Design review of a nanobody against polyketide synthase PksL

The starting design was a 118-residue nanobody that sat against a partly helical surface of polyketide synthase PksL from an unclassified Luteibacter, mainly through its CDR1 and CDR3 loops. All structures and effects described here were computed by a predictive model, and none was confirmed by experiment.

Target sequence, possibly a single domain of the protein: MVDNDQLQASTEAYLERVVLEAFEEADPPLDPADHPFDADTPFRDFGIDSFLVLKILIRLERDFGSLPKTLMFEHTNIQELASYLATEHAEAASWVASEGQVSSTT

Starting nanobody sequence: QVQLVETGGGLVQAGGSLRLSCATSGFPISWLAMGWYRQAPGKERELVASIDNKGNTDYADSVKGRFTISRDNAKNTISLEMNSLKPDDTAVYYCNIILGPDVTLDNWGQGTQVTVSS

Computed backbone of the complex, before any changes:
């Protein structure tokens, strides 16, 4: 298990990528320049709707397994959600952290 | 944490009216699609009315023109005005967040019983 601060930061970076992928897959796609966020921006302020919340949840479940549908309502920003995942799902969070580091070659 | 509390049900004669209310807590609803569902004995729960975060509404054919869904984001509530009630409207009514086709939050409130007598 990596240091808690390193796992937290890596999990936050992973969640940012998931959100940006969801923006690209939205109909119509969301431009990140029009929908800025950082780790403590509440999800309600991302400019997303209920359906994009579901798309994000489905994407997370590919890496973390079954997650409650209340997830993004109980953990309302990237920092809080990353803390939950890194604490309650540490093995999966460590896996996604290592995937991000290994797959950076082009 | 996330809670959904339905009120306003009761016994009413056919042709009567009721207004249901759904109080939500633990999350703001302003950015979310919400719906009213109902479940009659021995039947599956079904969506009867929906309202998105922009105020657009949709209704099941069986209630269209008789029911009106509304939202009050400041009070964190949604409501269902039910007019011209029929015995077939008898059910327990529930509210929830609509995440997608046939997808809601995992948790449900206790619901509110609506009974329409002829």
């Amino acid at each position: 298990m990596v240091d808690n601060d390193q796992l937290q930061a890596s999990t936050e970076a992973y969640l940012e990528r998931v959100v940006l992928e969801a923006f690209e897959e939205a109909d119509p796609p969301l431009d990140p320049a029009d929908h800025p966020f950082d780790a403590d921006t509440p999800f309600r302020d991302f400019g997303i709707d209920s359906f994009l919340v579901l798309k994000i949840l489905i994407r997370l479940e590919r890496d973390f397994g079954s997650l409650p549908k209340t997830l993004m309502f109980e953990h309302t920003n990237i920092q809080e959600l990353a803390s939950y995942l890194a604490t309650e799902h540490a093995e999966a969070a460590s896996w996604v952290a290592s995937e991000g580091q290994v797959s950076s070659t082009t | 944490q996330v809670q959904l509390v339905e009120t306003g049900g009761g016994l009413v004669q056919a042709g009567g009216s009721l207004r249901l209310s759904c109080a939500t807590s633990g999350f703001p609803i302003s950015w979310l699609a919400m719906g009213w569902y109902r479940q009659a004995p021995g039947k599956e729960r079904e969506l009867v009315a929906s309202i998105d975060n922009k105020g657009n509404t949709d209704y099941a054919d069986s209630v269209k023109g008789r029911f009106t869904i509304s939202r009050d984001n400041a009070k964190n509530t949604i409501s269902l005005e039910m007019n011209s009630l029929k015995p077939d409207d008898t059910a327990v009514y529930y509210c929830n967040i609509i995440l997608g086709p046939d997808v809601t939050l995992d948790n449900w409130g206790q619901g509110t019983q609506v009974t329409v007598s002829s």

Numbering runs sequentially along each chain and follows no antibody scheme. The binder's Phe27, Trp31, Leu32, Ile97, Leu99 and Leu105 gathered around target Phe73, with Leu99 also reaching the target helix bearing Val53 and Leu54. The backbones of binder Ala33 and Ile98 hydrogen-bonded to target Ser50, and binder Asp106 formed a salt bridge with target Lys69. Each candidate was made from the best design so far, called the parent sequence, and compared with it.

The first candidate was N53E/L105D. Binder Asn53 in CDR2 had only grazed target Asp49, while Leu105 in CDR3 had rested on target Lys69, Thr70 and Phe73. Per the model, the pair probably impaired recognition of the target severely. No reliable placement emerged. A carboxylate beside an aromatic ring and another near an acidic residue were both plausible liabilities.

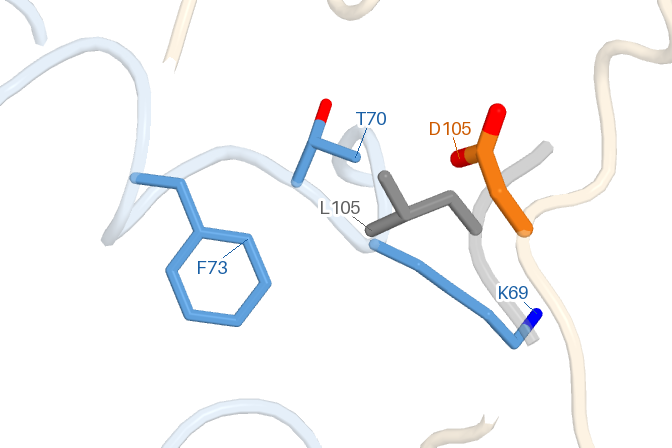
L105D beside target Lys69, Thr70 and Phe73, with the old side chain in gray, the new one in orange and target residues in blue. Here and below, any dashes link polar atoms that lie close in one sampled model; the text counts only contacts that most of the models share.

L105Y/D106L changed the same leucine along with binder Asp106, which had engaged both the charge and the backbone of target Lys69. Relative to the parent sequence, it was predicted to bind far worse. The model could not settle on a complex. The tyrosine may have been too bulky, or the salt bridge too costly to lose.

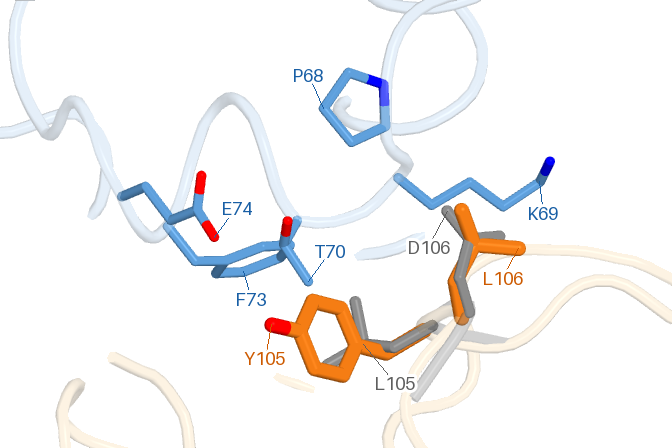
L105Y/D106L laid onto the parent's pose, near target Lys69, Thr70 and Phe73.

L32S/L99V altered two binder leucines that touched target Ser50 and Phe73, with Leu99 also meeting target Val53, Leu54 and Lys69. In terms of predicted binding, it was a large step backward. Its position on the target became uncertain, perhaps because both shorter side chains withdrew nonpolar surface from the center of the interface.

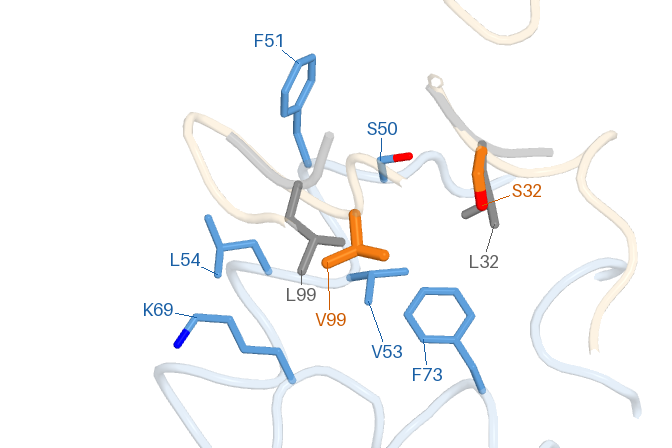
L32S/L99V superimposed on the parent's pose, among target Ser50, Val53, Leu54, Lys69 and Phe73.

F27M/N53W replaced binder Phe27, which lay against target Phe73, and Asn53, at the fringe near target Asp49. According to the model, it probably weakened recognition greatly. No dependable structure resulted, and the loss of an aromatic pairing could not be separated from the added bulk in CDR2.

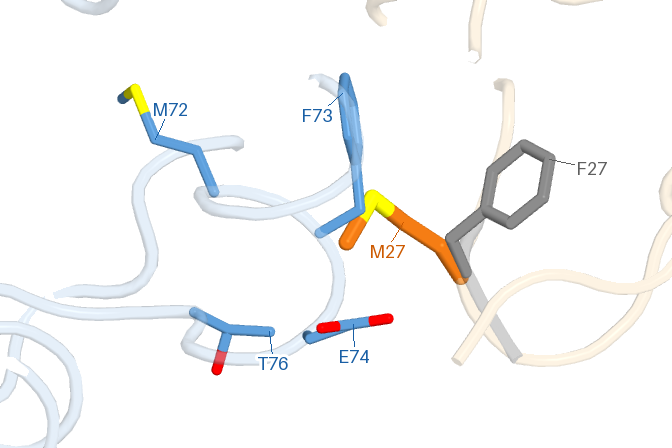
F27M laid onto the parent's pose, near target Met72, Phe73 and Glu74.

L105N changed only the binder leucine resting on target Lys69, Thr70 and Phe73. Compared with the parent sequence, it was expected to bind far worse. The nanobody could no longer be placed with confidence. Asparagine is close to leucine in size but polar, which suggested that this site needed a hydrophobic side chain.

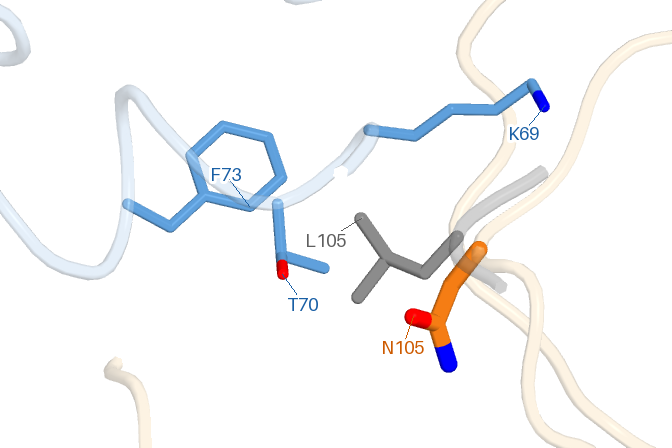
L105N beside target Lys69, Thr70 and Phe73.

W31Y/L105V combined another mutation of that leucine with one at Trp31 in CDR1, whose ring had spanned target Phe43, Arg44, Ile48, Val53 and Phe73. In modelled binding it was an improvement, and it became the parent sequence. Binder Tyr31 kept target Arg44, Ile48 and Phe73, while Val105 kept all the leucine's partners. Smaller residues of similar character may have fitted more comfortably, though neither mutation could be credited alone.

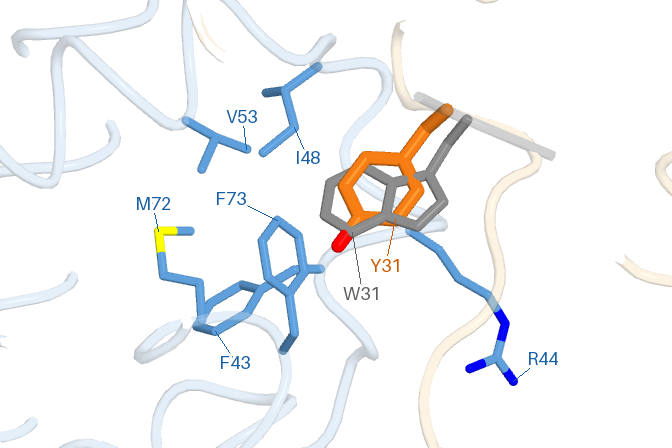
W31Y among target Phe43, Arg44, Ile48, Val53 and Phe73.

Y31E/V105L put an acid in place of the tyrosine lying on target Arg44, Ile48 and Phe73, and restored leucine where valine met target Lys69, Thr70 and Phe73. Per the model, it probably impaired recognition severely. No trustworthy pose remained. Since the starting design had accommodated Leu105, the likelier cause was glutamate facing a largely nonpolar patch.

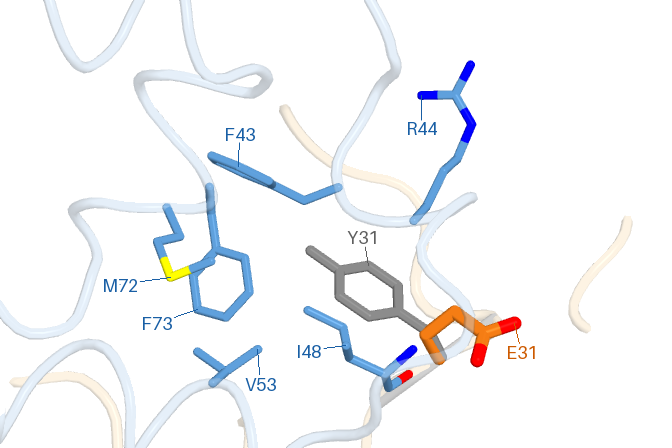
Y31E superimposed on the parent's pose, near target Arg44, Ile48 and Phe73.

F27L/L99Y removed the binder ring touching target Phe73 and added one where Leu99 met target Val53, Leu54, Lys69 and Phe73. Relative to the parent sequence, predicted binding was far worse. The complex was left unresolved. Crowding against the target helix, a lost aromatic contact, or both could have been responsible.

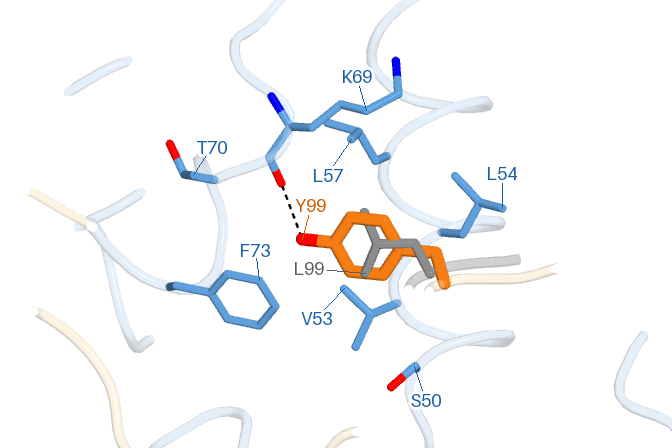
L99Y among target Val53, Leu54, Lys69 and Phe73.

P28Y replaced a CDR1 proline that leaned on target Arg44. In terms of computed binding it was a gain, and it was carried forward. Tyr28 lay against the same arginine, while binder Leu99 lost touch with target Phe73. An aromatic ring can stack favorably on arginine's charged group, which may explain the gain, although removing proline could also have relaxed the loop.

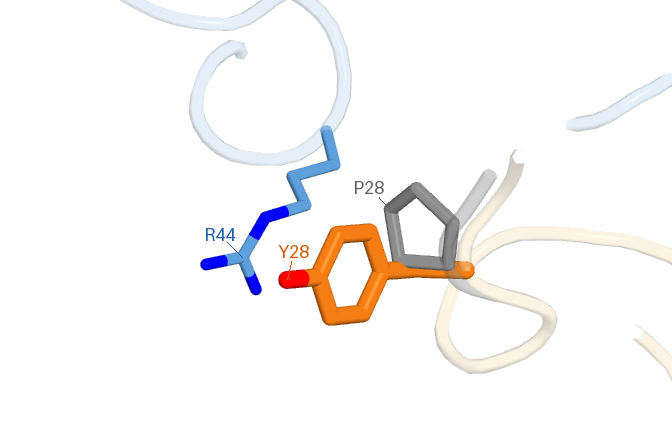
P28Y beside target Arg44.

S30D changed a CDR1 serine that had no consistent contact with the target. By the model's estimate, it probably left recognition about the same, and the parent sequence was retained. Asp30 did form a salt bridge with target Arg44. The cost of drawing water away from the two charges may have offset their attraction.

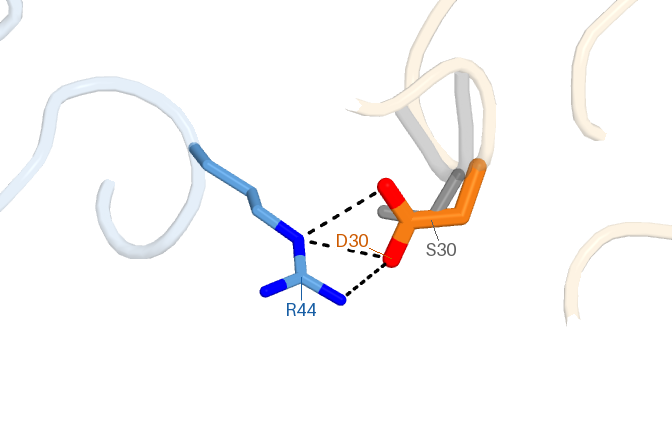
S30D beside target Arg44.

S30D/I98M paired that mutation with one at Ile98 in CDR3, whose backbone bonded to target Ser50. Relative to the parent sequence it was predicted to bind better, and both mutations were kept. The salt bridge to target Arg44 appeared again, and Met98 preserved the backbone bond. Because S30D alone had made little difference, methionine seemed to contribute, by itself or together with the aspartate. Its contacts did not explain how.

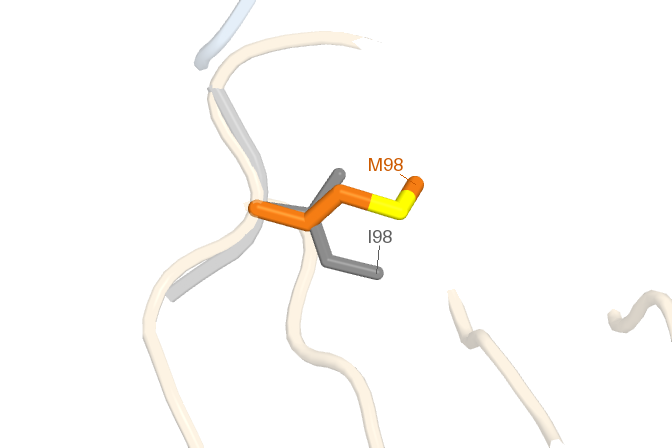
I98M, with no target residue close enough to be drawn.

Y31R/N107M replaced binder Tyr31, by then resting on target Arg44 and Ile48, and Asn107 in CDR3, which brushed target Thr70. For predicted binding it was a major setback. Arg31 hydrogen-bonded to the backbone of target Arg44 and touched target Gly47, while Met107 remained marginal. Binder Val2 lost its contact with target Thr70, and the salt bridge from binder Asp30 disappeared. A positive charge so near the target's arginine may have disrupted that pairing.

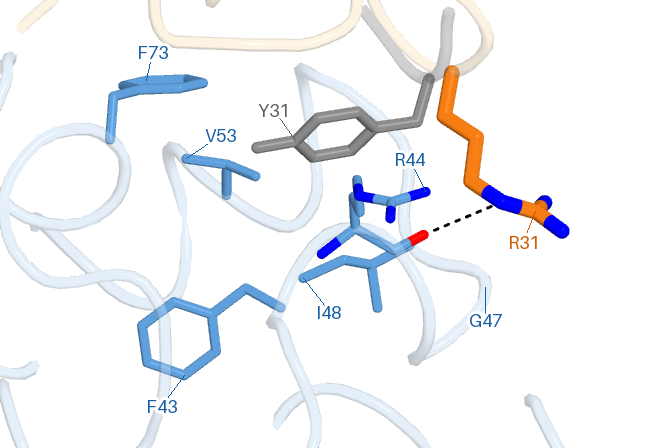
Y31R near target Arg44, Gly47 and Ile48.

G26V/Y31G enlarged a CDR1 glycine that skimmed target Phe73 and removed the ring covering target Arg44 and Ile48. Per the model, it probably impaired recognition greatly. No convincing arrangement was found. Glycine at position 31 would leave a gap and loosen the loop, though valine at position 26 might also have strained the backbone.

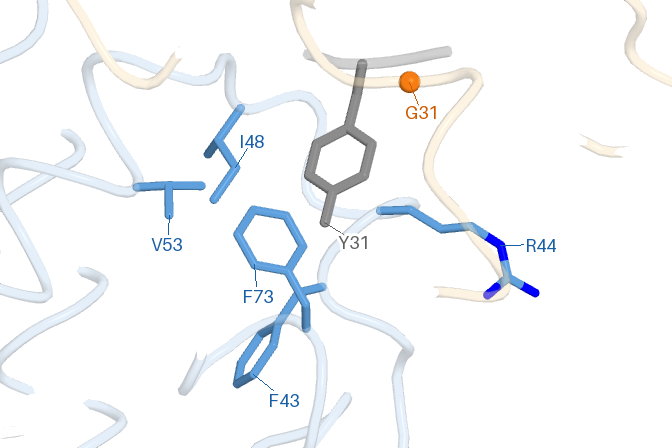
Y31G near target Arg44, Ile48 and Phe73.

F27Y/A33Q altered binder Phe27, against target Phe73, and Ala33, whose backbone bonded to target Ser50. Against the parent sequence, it was expected to bind far worse. Both interactions persisted, so the contacts offered no explanation. The larger, more polar side chains may have been awkward to accommodate.

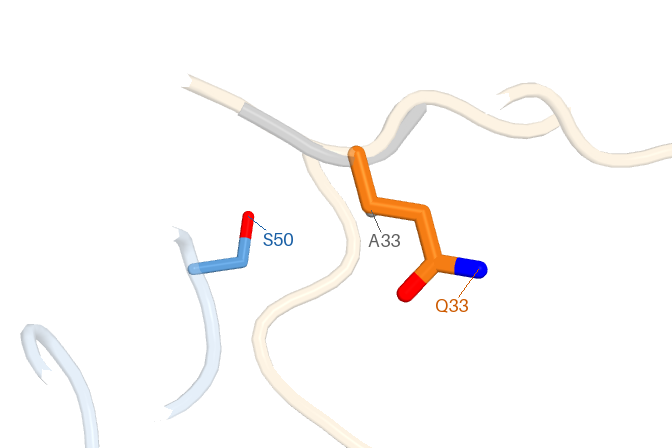
A33Q beside target Ser50.

F27Y alone added a hydroxyl to the binder ring facing target Phe73. In modelled binding it was a step backward from the parent sequence. The ring contact survived, so the penalty perhaps came from partly burying the hydroxyl. The loss was smaller than with F27Y/A33Q, suggesting that the glutamine had done additional harm.

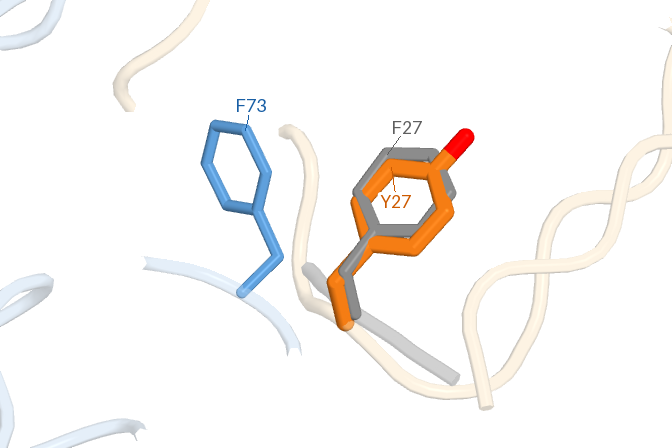
F27Y beside target Phe73.

L99H changed the CDR3 leucine nestled among target Ser50, Val53, Leu54 and Lys69. According to the model, it probably damaged recognition severely. The binding mode became uncertain. A flat, polar histidine was likely a poor match for the aliphatic side chains on the target helix.

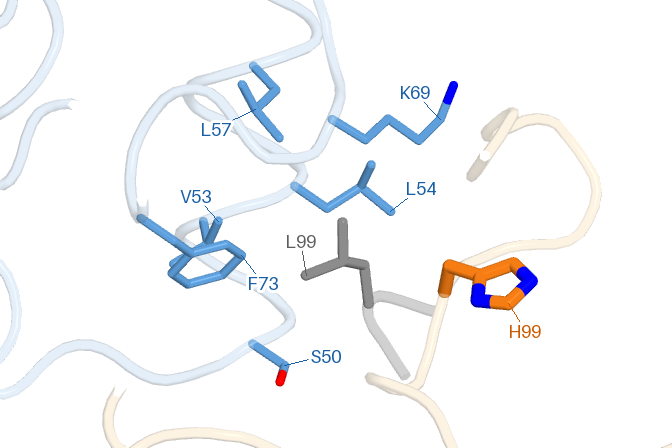
L99H laid onto the parent's pose, among target Ser50, Val53, Leu54 and Lys69.

Y28N/G100P replaced the binder tyrosine on target Arg44 and a CDR3 glycine that lightly touched target Leu54. Relative to the parent sequence, computed binding was far worse. The model gave no reliable complex. The ring may have been missed at the arginine, or proline may have forced CDR3 out of shape.

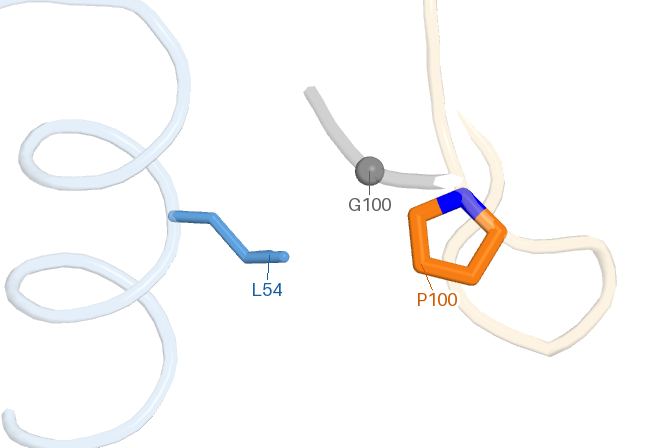
G100P superimposed on the parent's pose, beside target Leu54.

Y28I/L99A changed that tyrosine on target Arg44 together with the leucine contacting target Ser50, Val53, Leu54 and Lys69. In terms of predicted binding, it was a large step backward. No firm placement emerged. Alanine was plausibly too short to fill the leucine's space, although the aromatic contact was removed at the same time.

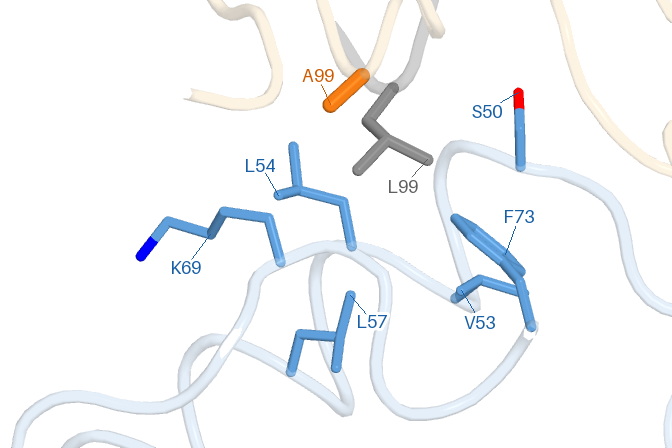
L99A among target Ser50, Val53, Leu54 and Lys69.

The best design overall carried P28Y/S30D/W31Y/I98M/L105V. It was predicted to bind far better than the starting design, and its interface was modelled with confidence.

Final nanobody sequence: QVQLVETGGGLVQAGGSLRLSCATSGFYIDYLAMGWYRQAPGKERELVASIDNKGNTDYADSVKGRFTISRDNAKNTISLEMNSLKPDDTAVYYCNIMLGPDVTVDNWGQGTQVTVSS

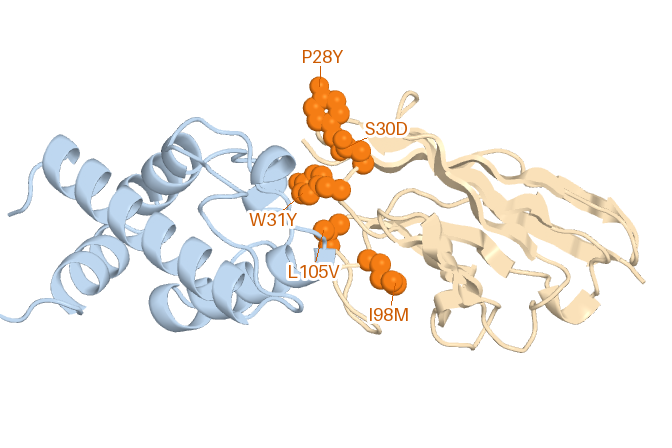
The whole final complex, with the target in pale blue, the binder in pale orange and the side chains that differ from the start as orange spheres.

The predictions favored a nonpolar collar around target Phe73, formed by binder Val2, Phe27, Leu32, Ile97 and Val105. Phenylalanine suited position 27 better than tyrosine, and position 105 did best with a compact aliphatic side chain. Against target Val53 and Leu54, they favored leucine at binder position 99, since every candidate that replaced it fared far worse, although only histidine was tested alone. Binder Val103 and Asp106 lay against target Lys69, the aspartate without its original salt bridge, and the backbones of binder Ala33 and Met98 held target Ser50.

Around target Arg44, the predictions favored tyrosines at binder positions 28 and 31, with an aspartate at 30 that accompanied a gain only when Met98 was present. They argued most directly against polar substitutions at binder positions 27, 99 and 105. On the weaker evidence of paired mutations, they also argued against charge or glycine at 31, glutamine at 33 and loss of the ring at 28.